Biochemist: An arginine stands out from a helix of our target, the enamine deaminase RidA from Pseudomonadota, between a glutamate and a tyrosine. The binder is a nanobody, numbered sequentially along its chain.

Target: MIERHIPTPIMHRAVRANGLIFFGGITADDSSADMAGQTQQVLAKLERYLAELGSDKSKVVAATLYVTDLGQKKAMNEVWTQWFGAEFLPARATLGVSDLGEGTLLELVATAEA

Starting nanobody: QVQLVESGGGLVQPGGSLRLSCAASGFSISGFFMNWYRQVPGQGLEWVTSIGTKGIPTYADSVKGRFTVSRDNPKSTVSLQMNSLKPEDTGVYYCMADGVSSSGERHWGQGTQVTVSS

Predicted structure:
């Protein structure tokens, strides 16, 4: 059964199907922050959406990170690895893109177990 | 049009209380996380609290135990009860909702000033 949560006019921020939760793209609310700050904001938002769906960081199975500057990947990784801890790091890809909107340095697409 | 309007700010002494209100129009708040941020003098924008669609609140560590967020979906309002206020809580408080229109943009209110000073 497909359950659609947290609707917007153009998407749902979370869709549950077959024991998995697919989260829509997550970006920082304050895009004036540097990469470390934006990564912190993105992970805090992920945590809140996970809680809304009855899940948590230990159940995140996959993540794709879109970044506008791969030269800033180290700063992102430091925040990322500290937040998840070695035990809970998900499967991950990081891709460079040309633009994510004004000031946005990263966008996260994540999948978690319900 | 999507609008968020904050009110209830003012000047209080340390240890005092204030209740902020955010009135929303142009969308139904029931489907969205509603958020409070603050701009502290000399610092960047700081997340204060969010309240999810099921009414589950989350708080920054700096305000946990002192602030309470609530939502009243029929009245299209979100409230922030601030108790045991400290000078460090001084700032402009903003209500924010993300992705409520087809543009996918964040909508911020104009802010309300909170000043905690002896």
């Amino acid at each position: 059964m497909i359950e659609r949560h947290i609707p917007t006019p153009i998407m749902h921020r979370a869709v549950r199907a077959n024991g998995l939760i697919f989260f829509g793209g997550i970006t920082a609310d304050d895009s004036s922050a540097d990469m470390a700050g934006q990564t912190q904001q993105v992970l805090a938002k992920l945590e809140r959406y996970l809680a809304e769906l009855g899940s948590d960081k230990s159940k995140v199975v996959a993540a794709t990170l879109y970044v506008t500057d791969l030269g800033q990947k180290k700063a992102m990784n430091e925040v990322w690895t500290q937040w998840f801890g070695a035990e809970f790091l998900p499967a991950r890809a990081t891709l460079g893109v040309s633009d994510l909107g004004e000031g946005t340095l990263l966008e996260l697409v994540a999948t978690a177990e319900a | 049009q999507v609008q968020l309007v904050e009110s209830g700010g003012g000047l209080v002494q340390p240890g005092g209380s204030l209740r902020l209100s955010c009135a929303a129009s142009g969308f139904s708040i029931s489907g969205f996380f509603m958020n409070w941020y603050r701009q502290v003098p000399g610092q960047g924008l700081e997340w204060v609290t969010s309240i999810g669609t099921k009414g589950i609140p989350t708080y920054a560590d700096s305000v946990k135990g002192r602030f309470t967020v609530s939502r009243d979906n029929p009245k299209s309002t979100v409230s922030l009860q601030m108790n045991s206020l400290k000078p460090e809580d001084t700032g402009v408080y903003y209500c924010m909702a993300d992705g409520v229109s087809s543009s996918g943009e964040r909508h911020w209110g104009q802010g309300t000033q909170v000043t905690v000073s002896s």

Structural biologist: That is the target's Arg48, and nearby loops supply Pro7 and Asp29. Every structure and binding outcome here is computed, not measured.

Biochemist: Does a variant with G31S and S101N gain or lose affinity?

Structural biologist: It is predicted to gain. In CDR1, Gly31 only grazes the target, whereas Ser31 rests against target Pro7 and hydrogen-bonds to its backbone. That may help, though the substitutions are not separated. Position 101 in CDR3 stays peripheral. Both enter the parent sequence.

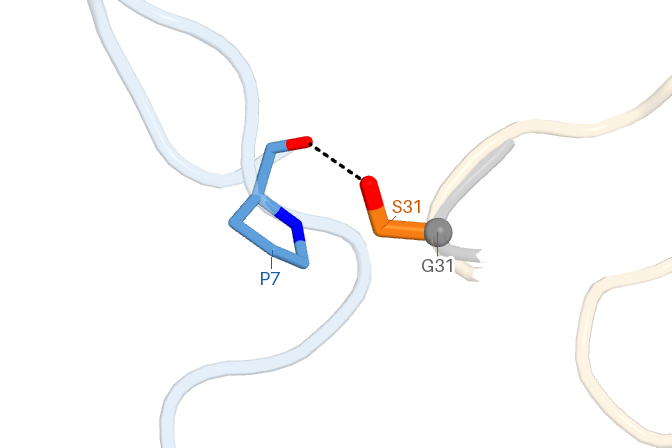
G31S beside target Pro7, with the old side chain gray, the new one orange and target residues blue. Only one of the repeated predictions is pictured each time, with dashes for its possible hydrogen bonds; the discussion ignores those that don't recur across predictions.

Biochemist: What is expected of G52P, S102T and R106K?

Structural biologist: Binding is likely much impaired. In CDR3, Arg106 forms a salt bridge with target Asp29 and hydrogen-bonds to the backbone of Thr27 and Ala28. Lysine keeps the charge but loses those bonds, perhaps for want of arginine's broad guanidinium group. The other positions hardly contact the target, although Pro52 could strain CDR2, and the pose shifts.

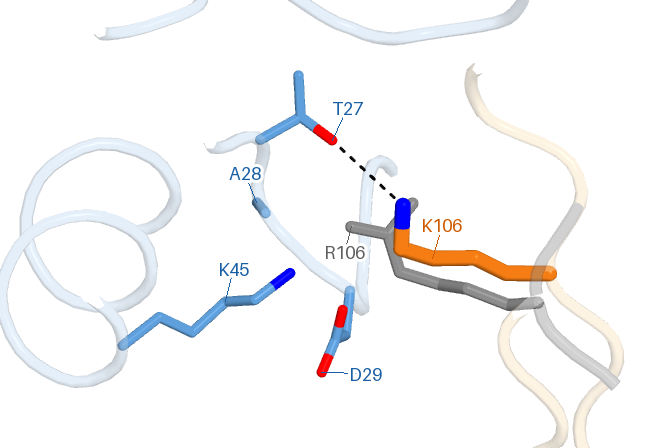
R106K with target Thr27, Ala28, Asp29 and Lys45.

Biochemist: Should D98N with G99E count as a gain of binding?

Structural biologist: No, a large loss is predicted, with no reliable pose. Asp98 in CDR3 pairs with target Arg13 and Lys45, and neutral asparagine cannot form salt bridges. Glu99 also adds bulk where glycine skirts the target.

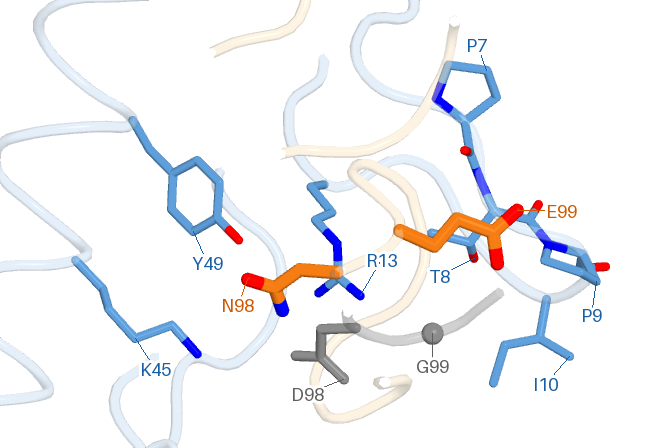
D98N and G99E overlaid on the parent pose, near target Pro9, Arg13 and Lys45.

Biochemist: Do F33K, K54Y and D98E raise or lower affinity?

Structural biologist: Predicted affinity drops sharply, and the placement is uncertain. Phe33 in CDR1 lies against target Ile6, Arg48, Tyr49 and Glu52, so lysine trades a broad ring for a charge near Arg48. The other substitutions alter Lys54, which bonds to the target's Glu52 backbone, and lengthen the acid at 98. Their shares are unresolved.

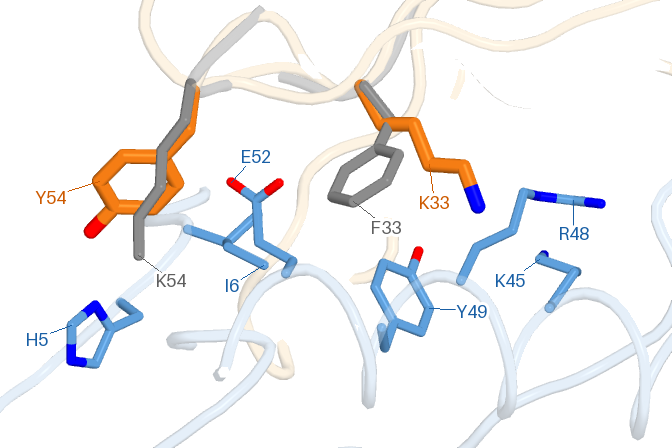
K54Y and F33K overlaid on the parent pose, near target Ile6, Arg48, Tyr49 and Glu52.

Biochemist: How should S31G, T58V and D98E compare with the parent?

Structural biologist: Binding is likely improved, in a shifted pose. Asp98 paired with target Arg13 and Lys45; the longer Glu98 instead forms a salt bridge with Arg48 and a hydrogen bond to Tyr49. Val58 in CDR2 keeps threonine's contact with target Arg48 and adds Glu47. The backbones of framework Leu45 and Trp47 gain hydrogen bonds to target Gln41 and Gln40.

Restoring Gly31 gives up the Pro7 bond, so that bond appears dispensable. No substitution earns sole credit, but D98E alone seems unlikely to explain the previous loss. This becomes the parent sequence, still carrying Asn101.

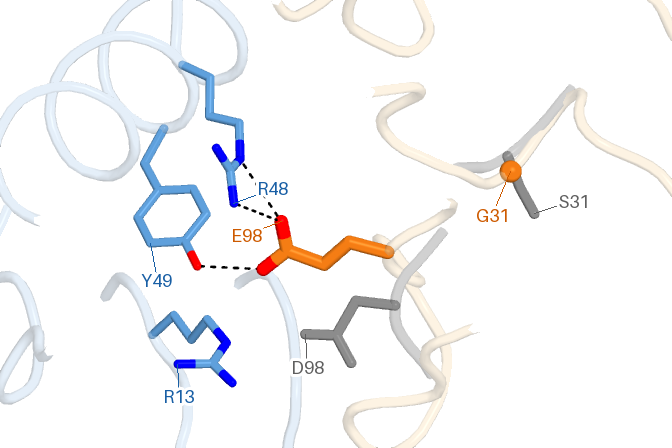
D98E and S31G, with the old binder laid onto the new pose, near target Arg13, Arg48 and Tyr49.

Biochemist: Is the N35S, I56A and Y59A variant a gain?

Structural biologist: No, modelled binding falls steeply, without a dependable pose. These CDR1 and CDR2 residues only brush target Arg48, Ala51 and Glu47, so contacts explain little. Shrinking them may remove support for the loops.

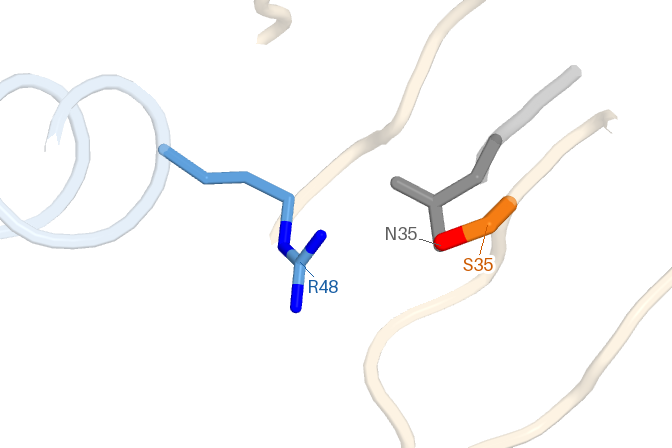
N35S beside target Arg48.

Biochemist: Which way does affinity go with F33D and N35R?

Structural biologist: Far down, by prediction, and no convincing complex emerges. Aspartate removes the Phe33 ring and brings negative charge toward target Glu52, while Arg35 puts positive charge near target Arg48. Either could be costly.

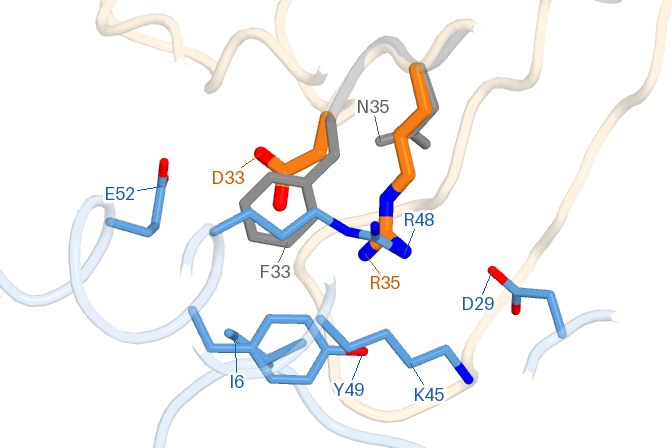
F33D and N35R overlaid on the parent pose, near target Ile6, Arg48, Tyr49 and Glu52.

Biochemist: What is the forecast for E98Q with N101F?

Structural biologist: Likely much weaker binding. Gln98 still hydrogen-bonds to target Arg48 and Tyr49 but loses the salt bridge, while position 101 just grazes target Pro7 either way. Glutamine nearly matches glutamate in shape, which suggests the charge matters, although Phe101 may contribute.

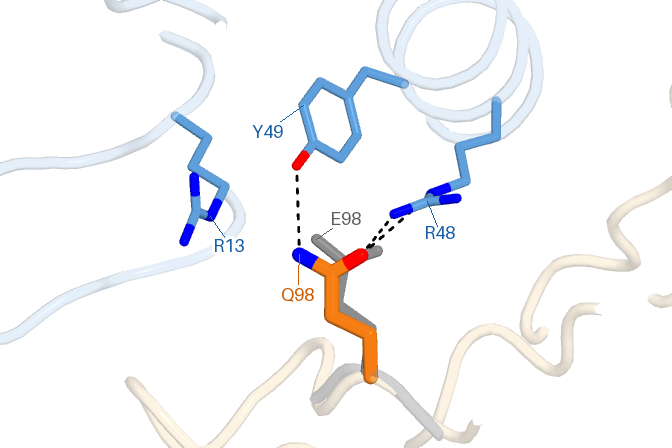
E98Q with target Arg13, Arg48 and Tyr49.

Biochemist: Do E98F and N101S qualify as a gain?

Structural biologist: No, they are predicted to lose heavily, and the docking is unreliable. Phenylalanine offers neither Glu98's charge for target Arg48 nor its hydrogen bond to Tyr49. Ser101 merely restores a peripheral starting residue, so I suspect Phe98.

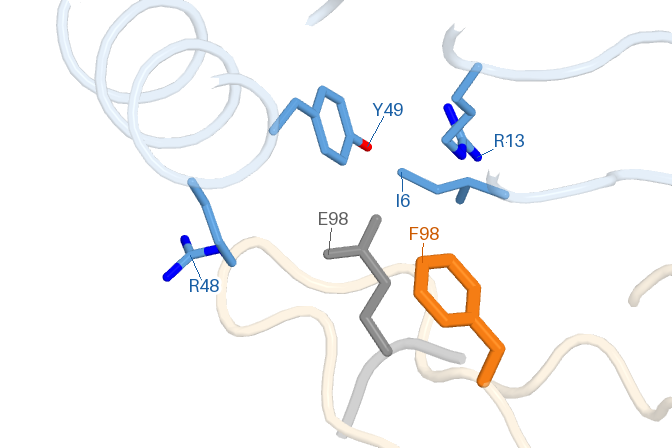
E98F among target Ile6, Arg13, Arg48 and Tyr49.

Biochemist: Is affinity gained or lost with T53R and V100M?

Structural biologist: Much is lost in the model. Thr53 in CDR2 holds target Glu52 through backbone and side-chain hydrogen bonds, which Arg53 exchanges for a salt bridge. Met100 makes fuller contact than valine with target Ile6 and Glu52, but Glu98 no longer nestles against Tyr49. The larger side chains may disturb a close fit.

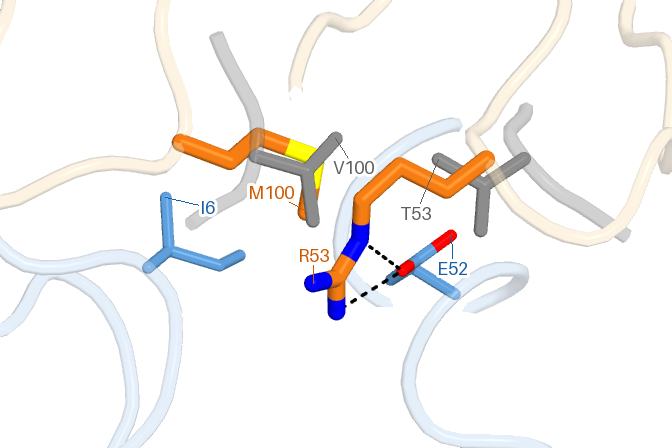
V100M and T53R with target Ile6 and Glu52.

Biochemist: What do you expect from E98F, N101S and R106K together?

Structural biologist: Likely severe impairment, with no trustworthy pose. Phe98 again cannot pair with target Arg48, and Arg106, the partner of target Asp29, is changed too. The first two substitutions already fare badly, so this says little about lysine.

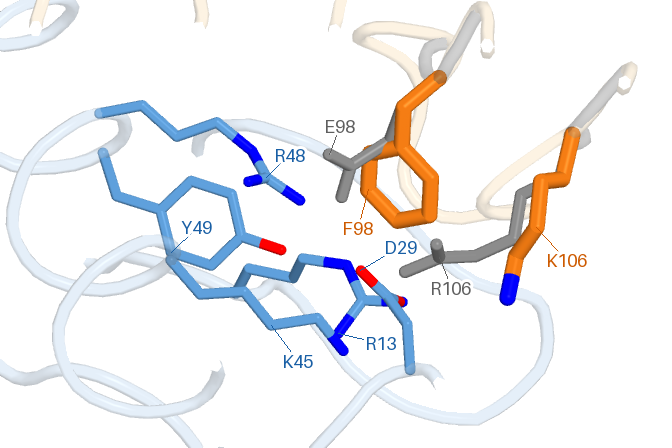
E98F and R106K overlaid on the parent pose, near target Asp29, Lys45, Arg48 and Tyr49.

Biochemist: Would you class S50Y with R106S as a gain?

Structural biologist: No, the computed loss is large and the pose unresolved. Ser50 in CDR2 hydrogen-bonds to target Arg48 at close quarters, where tyrosine may not fit. Ser106 cannot keep the salt bridge to target Asp29.

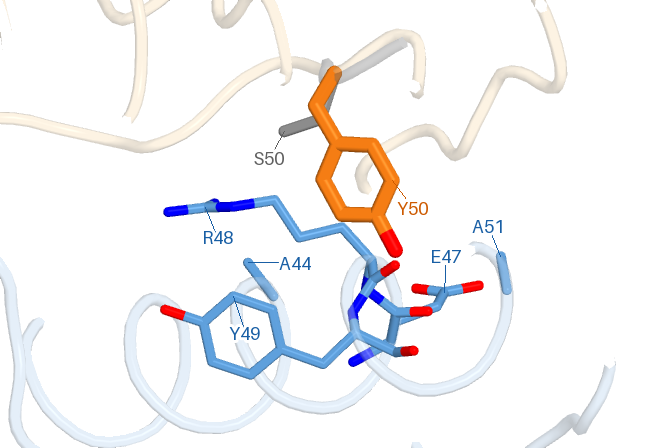
S50Y overlaid on the parent pose, near target Ala44, Glu47 and Arg48.

Biochemist: Do S50K, N101Q and S103D strengthen or weaken binding?

Structural biologist: They are predicted to weaken it greatly, leaving no credible placement. Lys50 replaces a small hydrogen-bonding partner of target Arg48 with a long, like-charged one. Asp103 puts charge where serine meets the target's nonpolar Pro9, and position 101 is marginal in the parent.

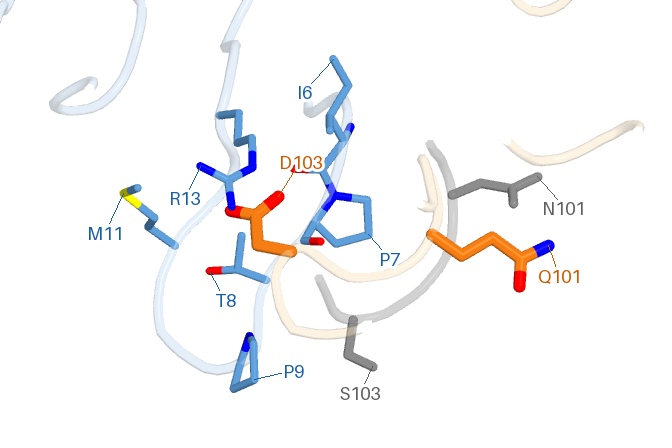
S103D and N101Q overlaid on the parent pose, near target Pro7, Thr8 and Pro9.

Biochemist: What is the outlook for N35Q, S103Q and G104V?

Structural biologist: Likely impaired, though less severely. Gln35 makes more contact with target Arg48, but Gln103 loosens from Pro9. Val104 touches target Thr8 and Pro9 while losing glycine's backbone hydrogen bond to Pro7. Glycine may allow a CDR3 conformation that branched valine resists.

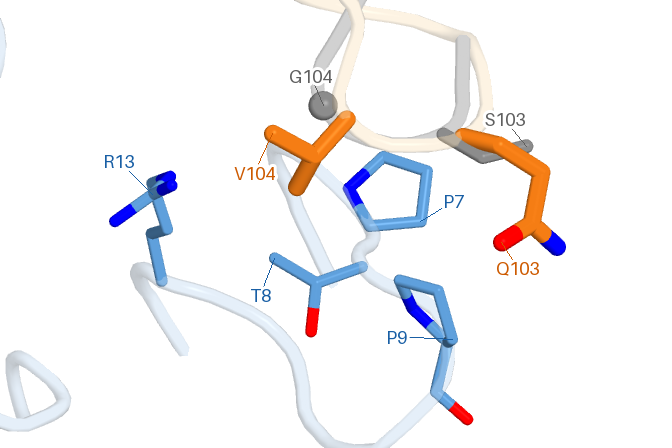
S103Q and G104V with target Pro7, Thr8, Pro9 and Arg13.

Biochemist: Is E98K with R106Y a gain-of-binding variant?

Structural biologist: No, predicted binding is far poorer and the arrangement uncertain. Lys98 would face target Arg48 with a like charge, and Tyr106 has no charge for target Asp29.

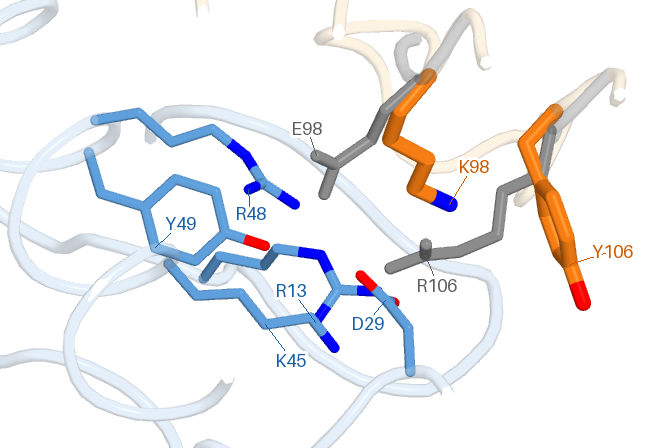
E98K and R106Y overlaid on the parent pose, near target Asp29, Lys45, Arg48 and Tyr49.

Biochemist: Does affinity rise or fall with F33V and R106F?

Structural biologist: It is expected to fall a long way, with no settled pose. Valine is hydrophobic but probably too small to span target Ile6 to Glu52 as Phe33 does. Phe106 removes a like charge near target Lys45, but also the salt bridge to Asp29.

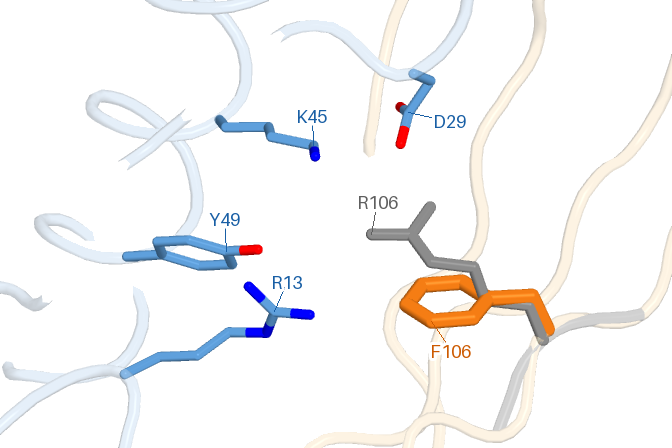
R106F overlaid on the parent pose, near target Arg13, Asp29, Lys45 and Tyr49.

Biochemist: Which design is best overall?

Structural biologist: The parent sequence carrying T58V, D98E and S101N. Its predicted binding is far better than the start's, and its interface is modelled with confidence.

Its sequence: QVQLVESGGGLVQPGGSLRLSCAASGFSISGFFMNWYRQVPGQGLEWVTSIGTKGIPVYADSVKGRFTVSRDNPKSTVSLQMNSLKPEDTGVYYCMAEGVNSSGERHWGQGTQVTVSS

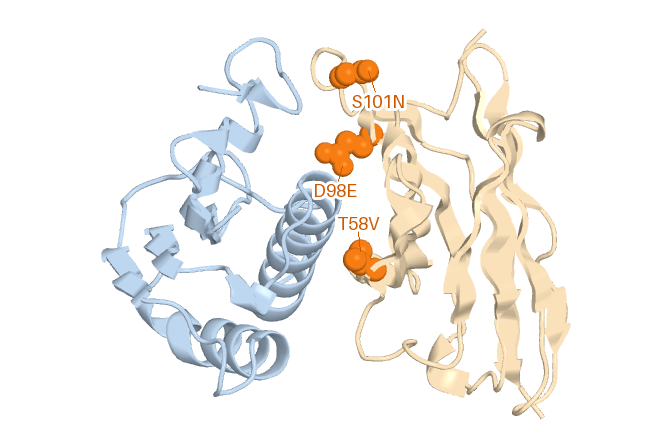
The final complex, with the target pale blue, the binder pale orange and side chains that differ from the start as orange spheres.

Biochemist: So what does this target want from a binder?

Structural biologist: The predictions favor surrounding target Arg48 with glutamate at binder position 98, a small hydroxyl at 50, an aromatic ring at 33 and valine at 58. They also favor Thr53 for target Glu52, Arg106 for Asp29, and compact Ser103 and Gly104 along the proline-rich loop. Framework Tyr37, Leu45 and Trp47 add hydrogen bonds.

They disfavor positive charge beside target Arg48, removing the charge at binder positions 98 or 106, losing the Phe33 ring, and bulk at 50, 53 or 104. Since every variant combines substitutions, these preferences remain inferences.